A Helical Minibinder Against a Short-Chain Dehydrogenase

The target is a short-chain dehydrogenase from Pseudomonadota, and the binder is a 93-residue miniprotein. All structures and binding outcomes described here come from computation, not from measurement.

Target sequence: MKLEPGQRAYVTGAGSGIGRALCLRLARRGVAVAACDIRAEAAEETAGLVMADGGTARSYALDVSDADAVMETADRIEAEMGEVSLVFNNAGVAMHGVKIHQLTMAEWDWVIGVNLYGVIHGIRAWVPRLVERGRPAHVINTASLAGFQVNPDFLTGAYSMTKYAVVALSETLELELKEHPIGISVVCPAAVASGIHLSGRARPERLGGPAEREANHFLGDLVKDGQTPDEIAGKVLAAVEEGRMFVFTHPETKAWLERRFTRVLGAYEPPLVAPEEERSDAG

Starting design: GFEDYIDRMNEGFEKVLEEATEEALDEFFEAFEELMEEYGDDEKVEEAAMQMAASVLNALEYGQFGGDDEEMIEALKNHYGEALAVLIEYAES

The two are predicted to dock like this:
């Protein structure tokens, strides 16, 4: 979908990181932005930054885990700004370092509510409108590389589970909306799920291995040695214009996917053969 | 020493629970880096410290989300406390 002045975008998780960067880049293309975040002041800050840069934005306090709130906010956005054609279901929360059997239901409800239901609620609120209108549109769902593999070094299990579901949901949408002028993209960044970033202080040479690797990436929900949120947002918007379904912003992760799928496909060998049953008619 | 790093990490965690700010997070990780530099070759220390770091980051995320559910806050504290107990046992051995 070509990005053009006069379009309007819904962006969740807009108060920080990639979501804020998306808002800024969209606005520079002349796209008016509905900046949504559960933190009202963070959404307001993003809208302020957009307007200071000469763009058009409005802010909306929104907990994406609340189905009624998402629907009501979609109604408000269209009443106040006009028809939305770009939907960025980007809100997400990280949950790392806890084994699956040790998670409490409160932790499960939180991660599932934001990362999975937040996308479902956005689809429920927006896709029917896009289908009925029949005009060019695009839905962009933020998953992660954690939607294709579980990171054993940091116990991303619950987070990965939600991101796998977002990938599957996005694939389903692409197939079901094939007859409509609605593009689907699933965005799979790597940095947030894969590590711990320590400050720029000298790392101990003697500590090499997982802790050092994780330390370099952990505080870097912002890109440190590779990519900023702005650079990632630029790649996402380029992918939207090119009509790409799978958006991998970190090319080094290809080898990780190859290893993951090699393991999965290896399960075909040797082929399973049902053992012959011993007949009991000998008696 | 070891106990000093632990005390400073605990202070940082408490500040993250109260404030959910980058400054509070930096206090934790300054001590964390020193602990890992001096003691991180020990697998038990490395594993427990990484668990504490993960718990602090989960607490930051939840606080910046605006979360105030008591069960959630207690879970965050309990995960941290379990890892802390391992480091306390290490210090006493």
């Amino acid at each position: 979908m070509k990005l053009e002045p006069g379009q309007r975008a819904y962006v969740t998780g807009a108060g920080s990181g990639i979501g804020r960067a998306l808002c800024l880049r969209l606005a520079r293309r002349g796209v008016a932005v509905a900046a949504c975040d559960i933190r009202a002041e963070a959404a307001e800050e993003t809208a302020g930054l957009v307007m200071a840069d000469g763009g058009t934005a409005r802010s909306y306090a929104l907990d994406v885990s609340d189905a009624d709130a998402v629907m009501e906010t979609a109604d408000r956005i269209e009443a106040e700004m006009g028809e939305v054609s770009l939907v960025f279901n980007n809100a997400g929360v990280a949950m790392h370092g806890v084994k699956i059997h040790q998670l409490t239901m409160a932790e499960w409800d939180w991660v599932i509510g934001v990362n999975l239901y937040g996308v479902i609620h956005g689809i429920r609120a927006w896709v029917p409108r896009l289908v009925e209108r029949g005009r060019p549109a695009h839905v962009i769902n933020t998953a992660s590389l954690a939607g294709f593999q579980v990171n054993p070094d940091f116990l991303t299990g619950a987070y990965s589970m939600t991101k796998y579901a977002v990938v599957a949901l996005s694939e389903t949408l692409e197939l079901e909306l094939k007859e409509h002028p609605i593009g689907i993209s699933v965005v799979c960044p790597a940095a947030v799920a894969s590590g711990i970033h320590l400050s720029g202080r000298a790392r101990p040479e003697r500590l090499g291995g997982p802790a050092e690797r994780e330390a370099n990436h952990f505080l870097g929900d912002l890109v440190k040695d590779g990519q900023t949120p702005d650079e990632i947002a630029g790649k996402v918007l380029a992918a939207v214009e090119e009509g790409r379904m799978f958006v991998f912003t970190h090319p080094e992760t290809k080898a990780w996917l190859e290893r993951r799928f090699t393991r999965v496909l290896g399960a075909y060998e040797p082929p399973l053969v049902a053992p012959e049953e011993e007949r009991s008619d000998a008696g | 020493g070891f106990e000093d790093y632990i005390d400073r990490m605990n202070e940082g965690f408490e500040k993250v629970l109260e404030e959910a700010t980058e400054e509070a997070l930096d206090e934790f990780f300054e001590a964390f880096e020193e602990l890992m530099e001096e003691y991180g070759d020990d697998e038990k220390v490395e594993e427990a410290a990484m668990q504490m770091a993960a718990s602090v980051l989960n607490a930051l995320e939840y606080g910046q989300f605006g979360g105030d559910d008591e069960e959630m806050i207690e879970a965050l504290k309990n995960h941290y406390g379990e890892a802390l107990a391992v480091l306390i046992e290490y210090a006493e051995s």

The starting design meets the target with three helices. On helix 3, binder N58 and E61 hydrogen-bond to the backbone of a target loop, at H96 and A94 respectively, while binder Y62 and F65 lie against target W110. On helix 4, binder M72 also touches W110, and binder H79 hydrogen-bonds to target E107. Helix 2 rests its F29 and F32 on target L198.

1. With E37M/H79Y, computed binding goes down. Binder position 37 makes no lasting contact before or after. Binder Y79 keeps the histidine's contact with target V98 but trades the hydrogen bond to E107 for one to the G97 backbone, possibly a poor exchange. The starting design is retained.

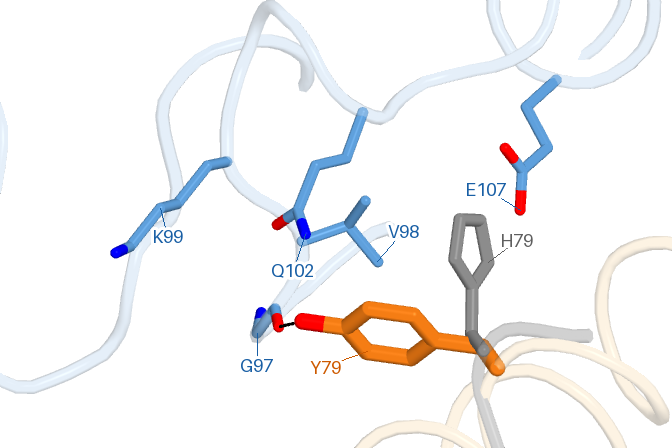
Binder substitution H79Y, with the old side chain gray, the new one orange, and target residues including G97, V98 and E107 blue. Throughout, dashed lines are the polar contacts of just the one model drawn; the text follows the consensus of the predictions, so the two can differ.

2. E46D/F65Y ranks higher than the starting design and becomes the best design so far. Neither acid at binder position 46 engages the target. Binder Y65 keeps the ring's contacts with target I38, W110 and V114, adds V93, and hydrogen-bonds to D63. Tyrosine suits a hydrophobic pocket with a carboxylate at its edge, making it the likelier contributor.

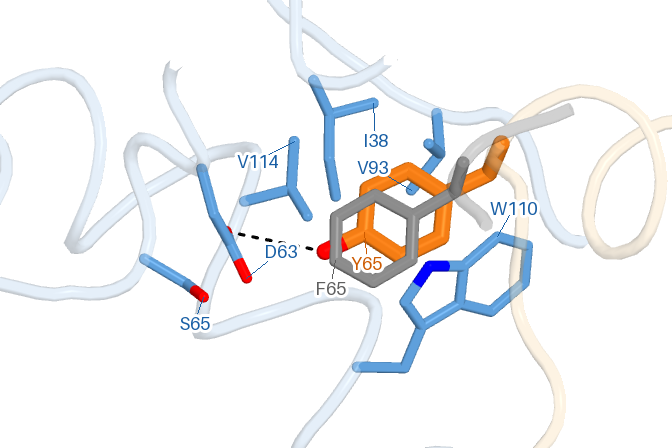
Binder F65Y among target I38, D63, V93, W110 and V114.

3. E33Q/A54G/E61D is predicted to boost binding, and all three substitutions are carried forward. Binder Q33 removes a negative charge near target E205 and lies against F218. Binder G54 only grazes target F154, which alanine contacted. The shorter binder D61 still hydrogen-bonds to the target A94 backbone. Less repulsion or a closer fit may help, but their shares cannot be separated.

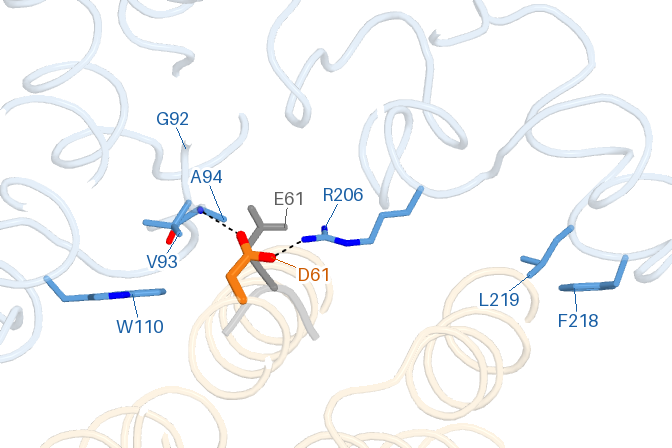
Binder E61D beside target V93, A94 and W110.

4. N58D/Y62F ranks far lower than the best design so far and is dropped. Either ring at binder position 62 touches target W110. Binder D58 bonds to target H96 but loses the hydrogen bond to the M95 backbone. Aspartate lacks asparagine's side-chain donor, which may matter here, although the binder also shifts and loses contacts with target F154 and L155.

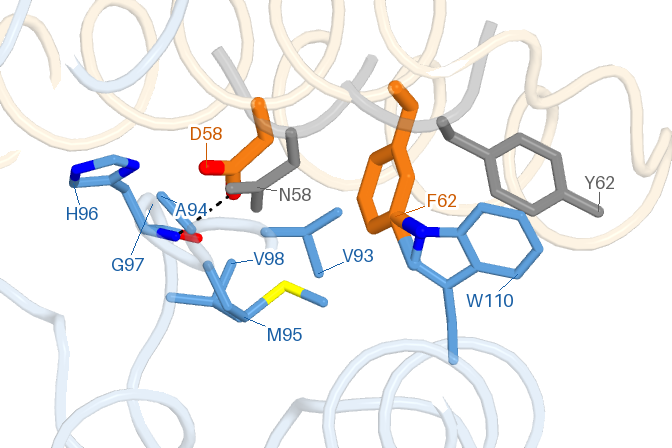
Binder N58D/Y62F with target M95, H96 and W110.

5. F29Y/M50E/M72F is expected to reduce affinity and is not kept. Binder residue 29 moves from a glancing contact with target F218 to G195 and I196. Binder E50 still meets target F154, and binder F72 keeps methionine's partners. The contacts offer no clear explanation, though glutamate is probably a poorer neighbour for an aromatic ring.

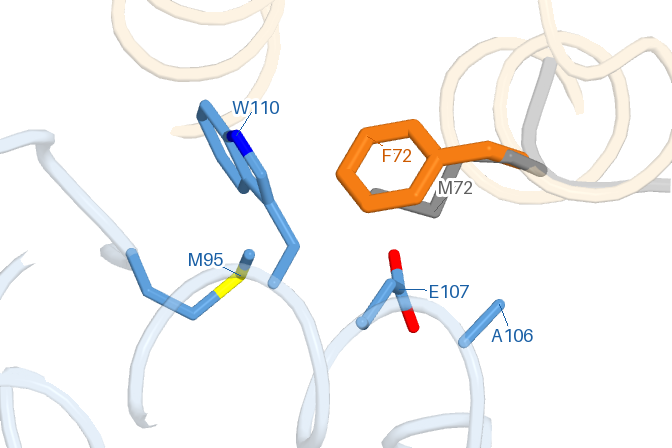
Binder M72F against target A106, E107 and W110.

6. After Q64Y/Y65S/H79L, computed binding goes down sharply, and the variant is discarded. The model cannot place this binder reliably, so its new contacts are unknown. Serine is presumably too small to replace binder Y65 in its pocket, and leucine cannot reproduce the hydrogen bond from binder H79 to target E107.

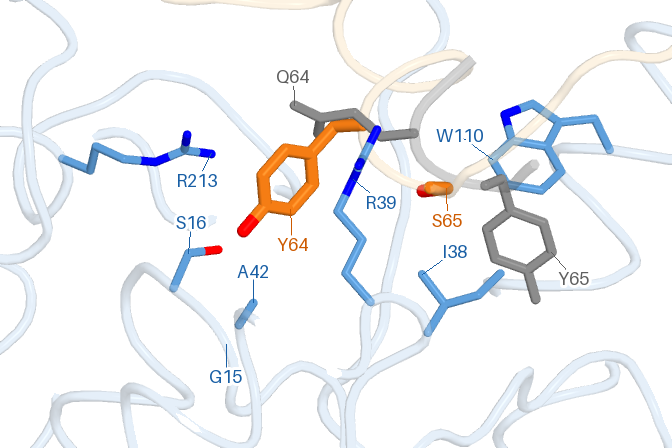
Binder Q64Y/Y65S with target I38, R39 and W110.

7. Q33Y/Y62V/Q64D is predicted to diminish binding greatly and is set aside. Binder Y33 reaches target R203, P204, L207 and L219, binder V62 still touches target W110, and binder D64 forms a salt bridge with target R39. As the binder shifts, however, its Y65 loses the hydrogen bond to target D63. That loss, or the missing ring at position 62, may outweigh the gains.

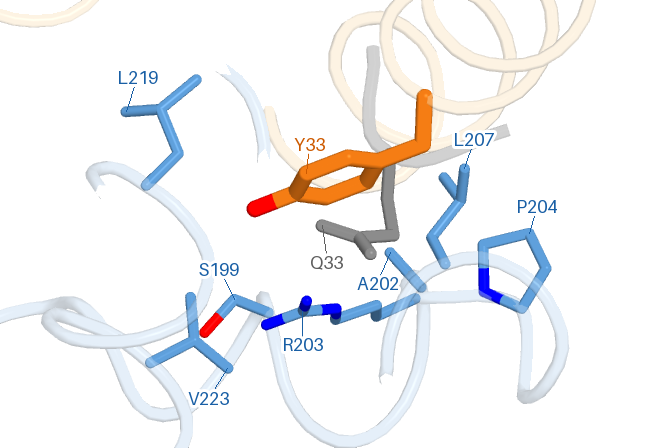
Binder Q33Y near target R203, P204, L207 and L219.

8. A75E/H79R ranks far lower, leaving the best design so far unchanged. Binder R79 forms a salt bridge with target E107 and hydrogen-bonds to the Q102 backbone. Binder E75, though, puts a carboxylate near that same E107, where a neutral alanine sat. Repulsion is a plausible cost, and the longer arginine may also fit less well.

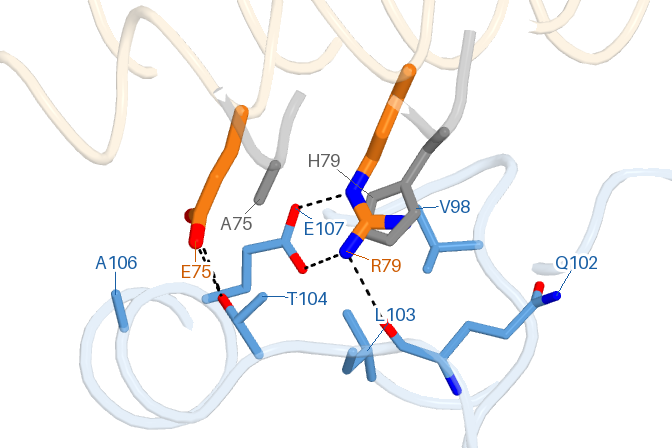
Binder A75E/H79R facing target Q102, T104 and E107.

9. For M50E/D61I/H79R, expected affinity is much reduced, and none of the substitutions is kept. Binder E50 and R79 form salt bridges with target R203 and E107, respectively. Binder I61 still touches target V93 and W110, but its hydrocarbon side chain cannot hydrogen-bond to the A94 backbone. Leaving that backbone without a partner may be costly.

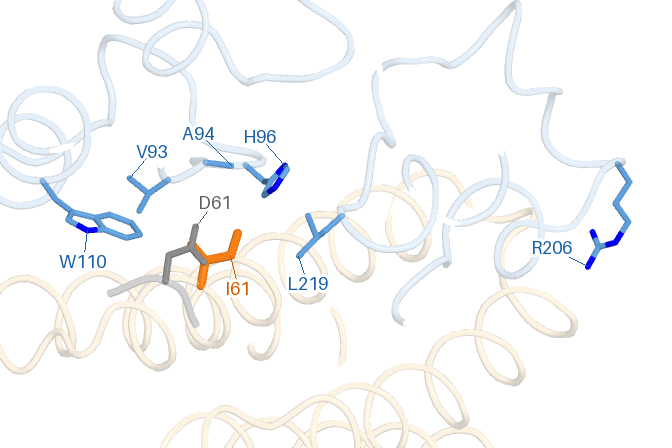
Binder D61I beside target V93, A94 and W110.

10. With E47L/Q51H, computed binding goes up, and this variant becomes the best design so far. Binder L47 rests against target D153, whereas glutamate had no stable partner. Binder H51 keeps the contact with target L155, adds G97, and hydrogen-bonds to the D153 backbone. Bridging these target loops may help, as may removing an acid near D153.

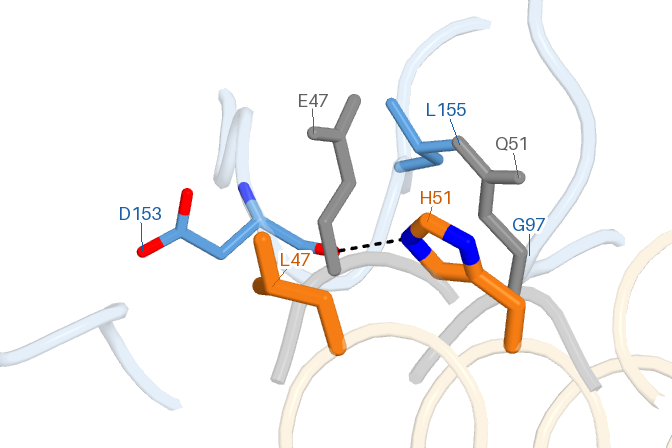
Binder E47L/Q51H with target G97, D153 and L155.

11. F29Y/N58D is predicted to diminish binding substantially and is dropped. Binder residue 29 moves from target L219 to L207. Binder D58 again bonds to target H96 while losing the hydrogen bond to the M95 backbone. The parallel with step 4 points to the aspartate, although F29Y has also appeared in a lower-ranked variant.

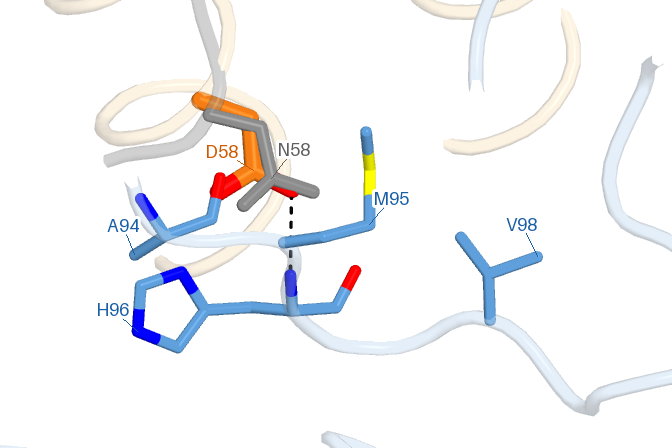
Binder N58D at target A94, M95 and H96.

12. M36S/N58H ranks far below the best design so far and is not carried forward. Binder position 36 has no persistent target contact in either form. Binder H58 touches target M95, E107 and W110 but makes none of asparagine's backbone hydrogen bonds. The loop appears to suit a compact amide, though M36S could also affect the binder's own packing.

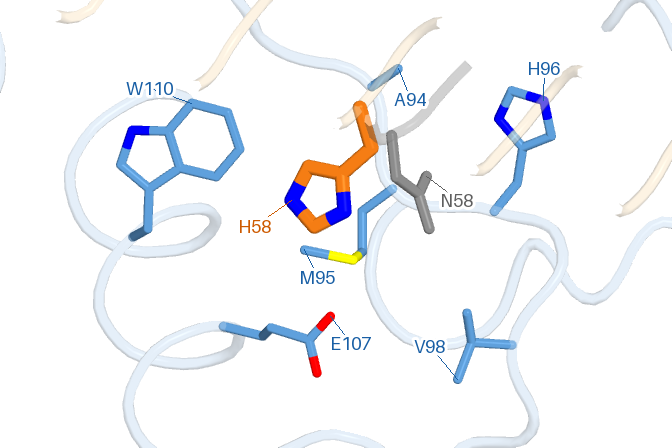
Binder N58H among target M95, H96, E107 and W110.

13. D61E/A75S is expected to reduce affinity markedly and is discarded. Binder S75 gains a hydrogen bond to target E107. Binder E61 keeps the bond to the target A94 backbone but leaves W110, and binder N58 loses its bond to the target M95 backbone. The longer acid may disturb the fit along this loop, a reading consistent with step 3.

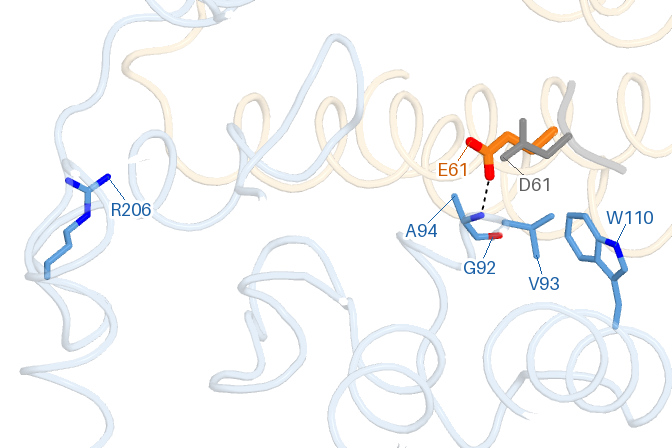
Binder D61E beside target V93, A94 and W110.

14. Under Q64D/Y65F, computed binding goes down, so the best design so far stands. Binder D64 gains a salt bridge with target R39. Binder F65 keeps tyrosine's neighbours but has no hydroxyl to bond with target D63. Together with step 2, this suggests that the hydroxyl is useful, although neither step changes it alone.

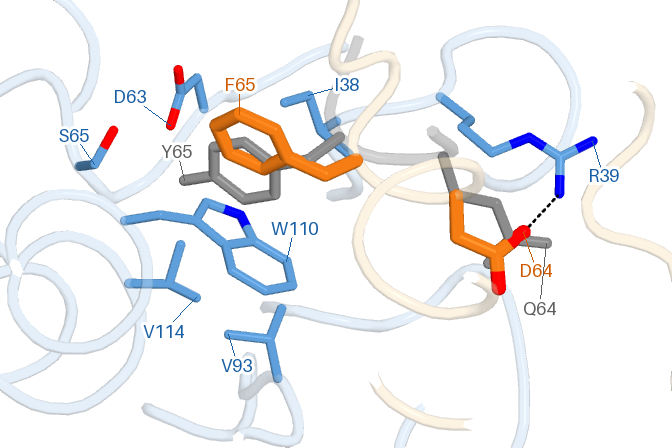
Binder Q64D/Y65F with target R39, D63 and W110.

15. G54S/Y65A ranks far lower and is set aside. Binder S54 settles against target H96. Binder A65 still touches target I38 and W110 but no longer reaches D63 or V114, probably leaving the pocket underfilled. Binder H51, N58 and D61 also lose contacts, which could reflect either the missing ring or crowding at position 54.

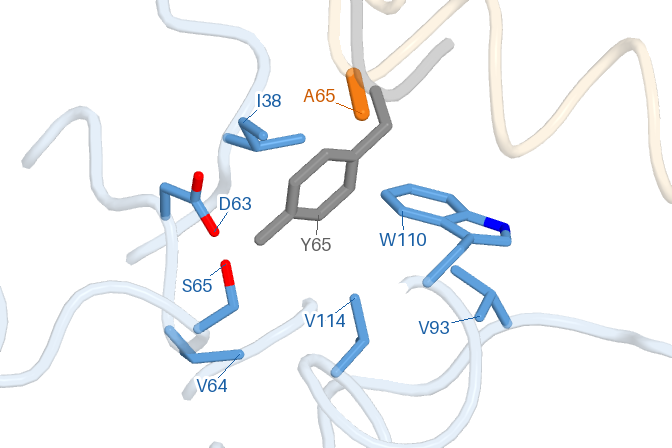
Binder Y65A among target I38, D63, W110 and V114.

16. L25K/F32I is predicted to diminish binding severely and is not kept. Neither binder L25 nor F32 has a stable target contact beforehand, and the variant cannot be positioned with confidence, so contacts do not explain the result. A new charge and a lost aromatic ring may disturb how helix 2 packs within the binder.

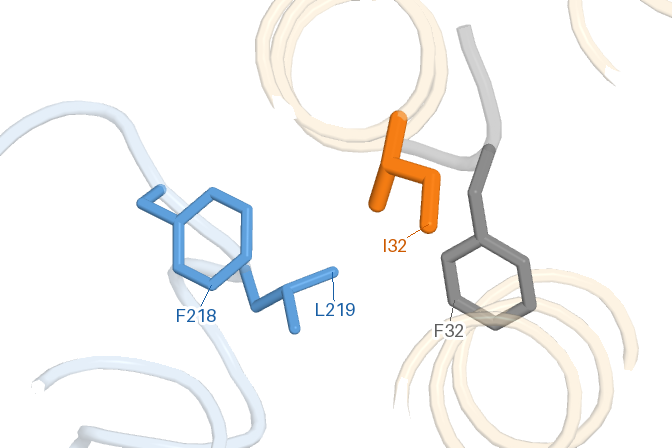
Binder F32I with target F218 and L219.

The best design overall comes from step 10 and carries E33Q/E46D/E47L/Q51H/A54G/E61D/F65Y. It ranks far higher than the starting design, and its interface is predicted with confidence.

Final design: GFEDYIDRMNEGFEKVLEEATEEALDEFFEAFQELMEEYGDDEKVDLAAMHMAGSVLNALDYGQYGGDDEEMIEALKNHYGEALAVLIEYAES

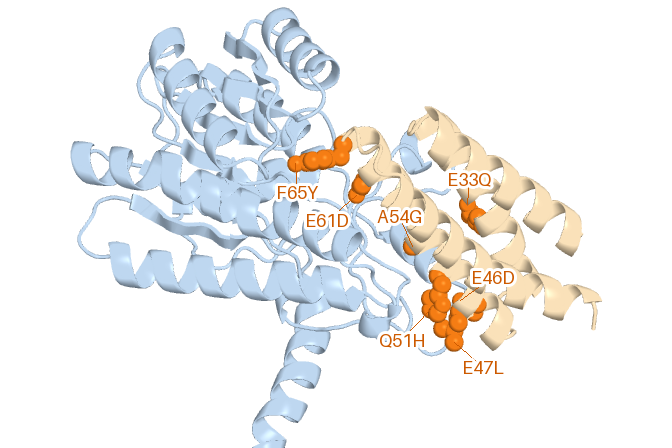
The final complex, with the target pale blue, the binder pale orange, and side chains that differ from the start as orange spheres.

The predictions favor a binder that surrounds target W110 with nonpolar surface and hydrogen-bonds to the nearby loop backbone. At binder position 65 they favor tyrosine, which fills the pocket and reaches target D63. Position 58 is best served by asparagine, bonding to the target M95 and H96 backbone, and position 61 by a short acid, bonding to target A94. Binder Y62 and M72 add cover for W110, and binder H79 links to target E107. Toward target D153, F154 and L155, the favored binder combination is hydrophobic L47 and M50, a hydrogen-bonding H51 and a small G54.

Because substitutions always come in groups, these preferences remain inferences. The predictions argue against shrinking binder residue 65, replacing the amide at 58, placing an acid beside target E107, or disturbing hydrophobic residues that may support the binder's fold. Every variant that gains a salt bridge here ranks lower, so new charge pairs appear to be poor compensation for losing well-placed hydrogen bonds or close packing.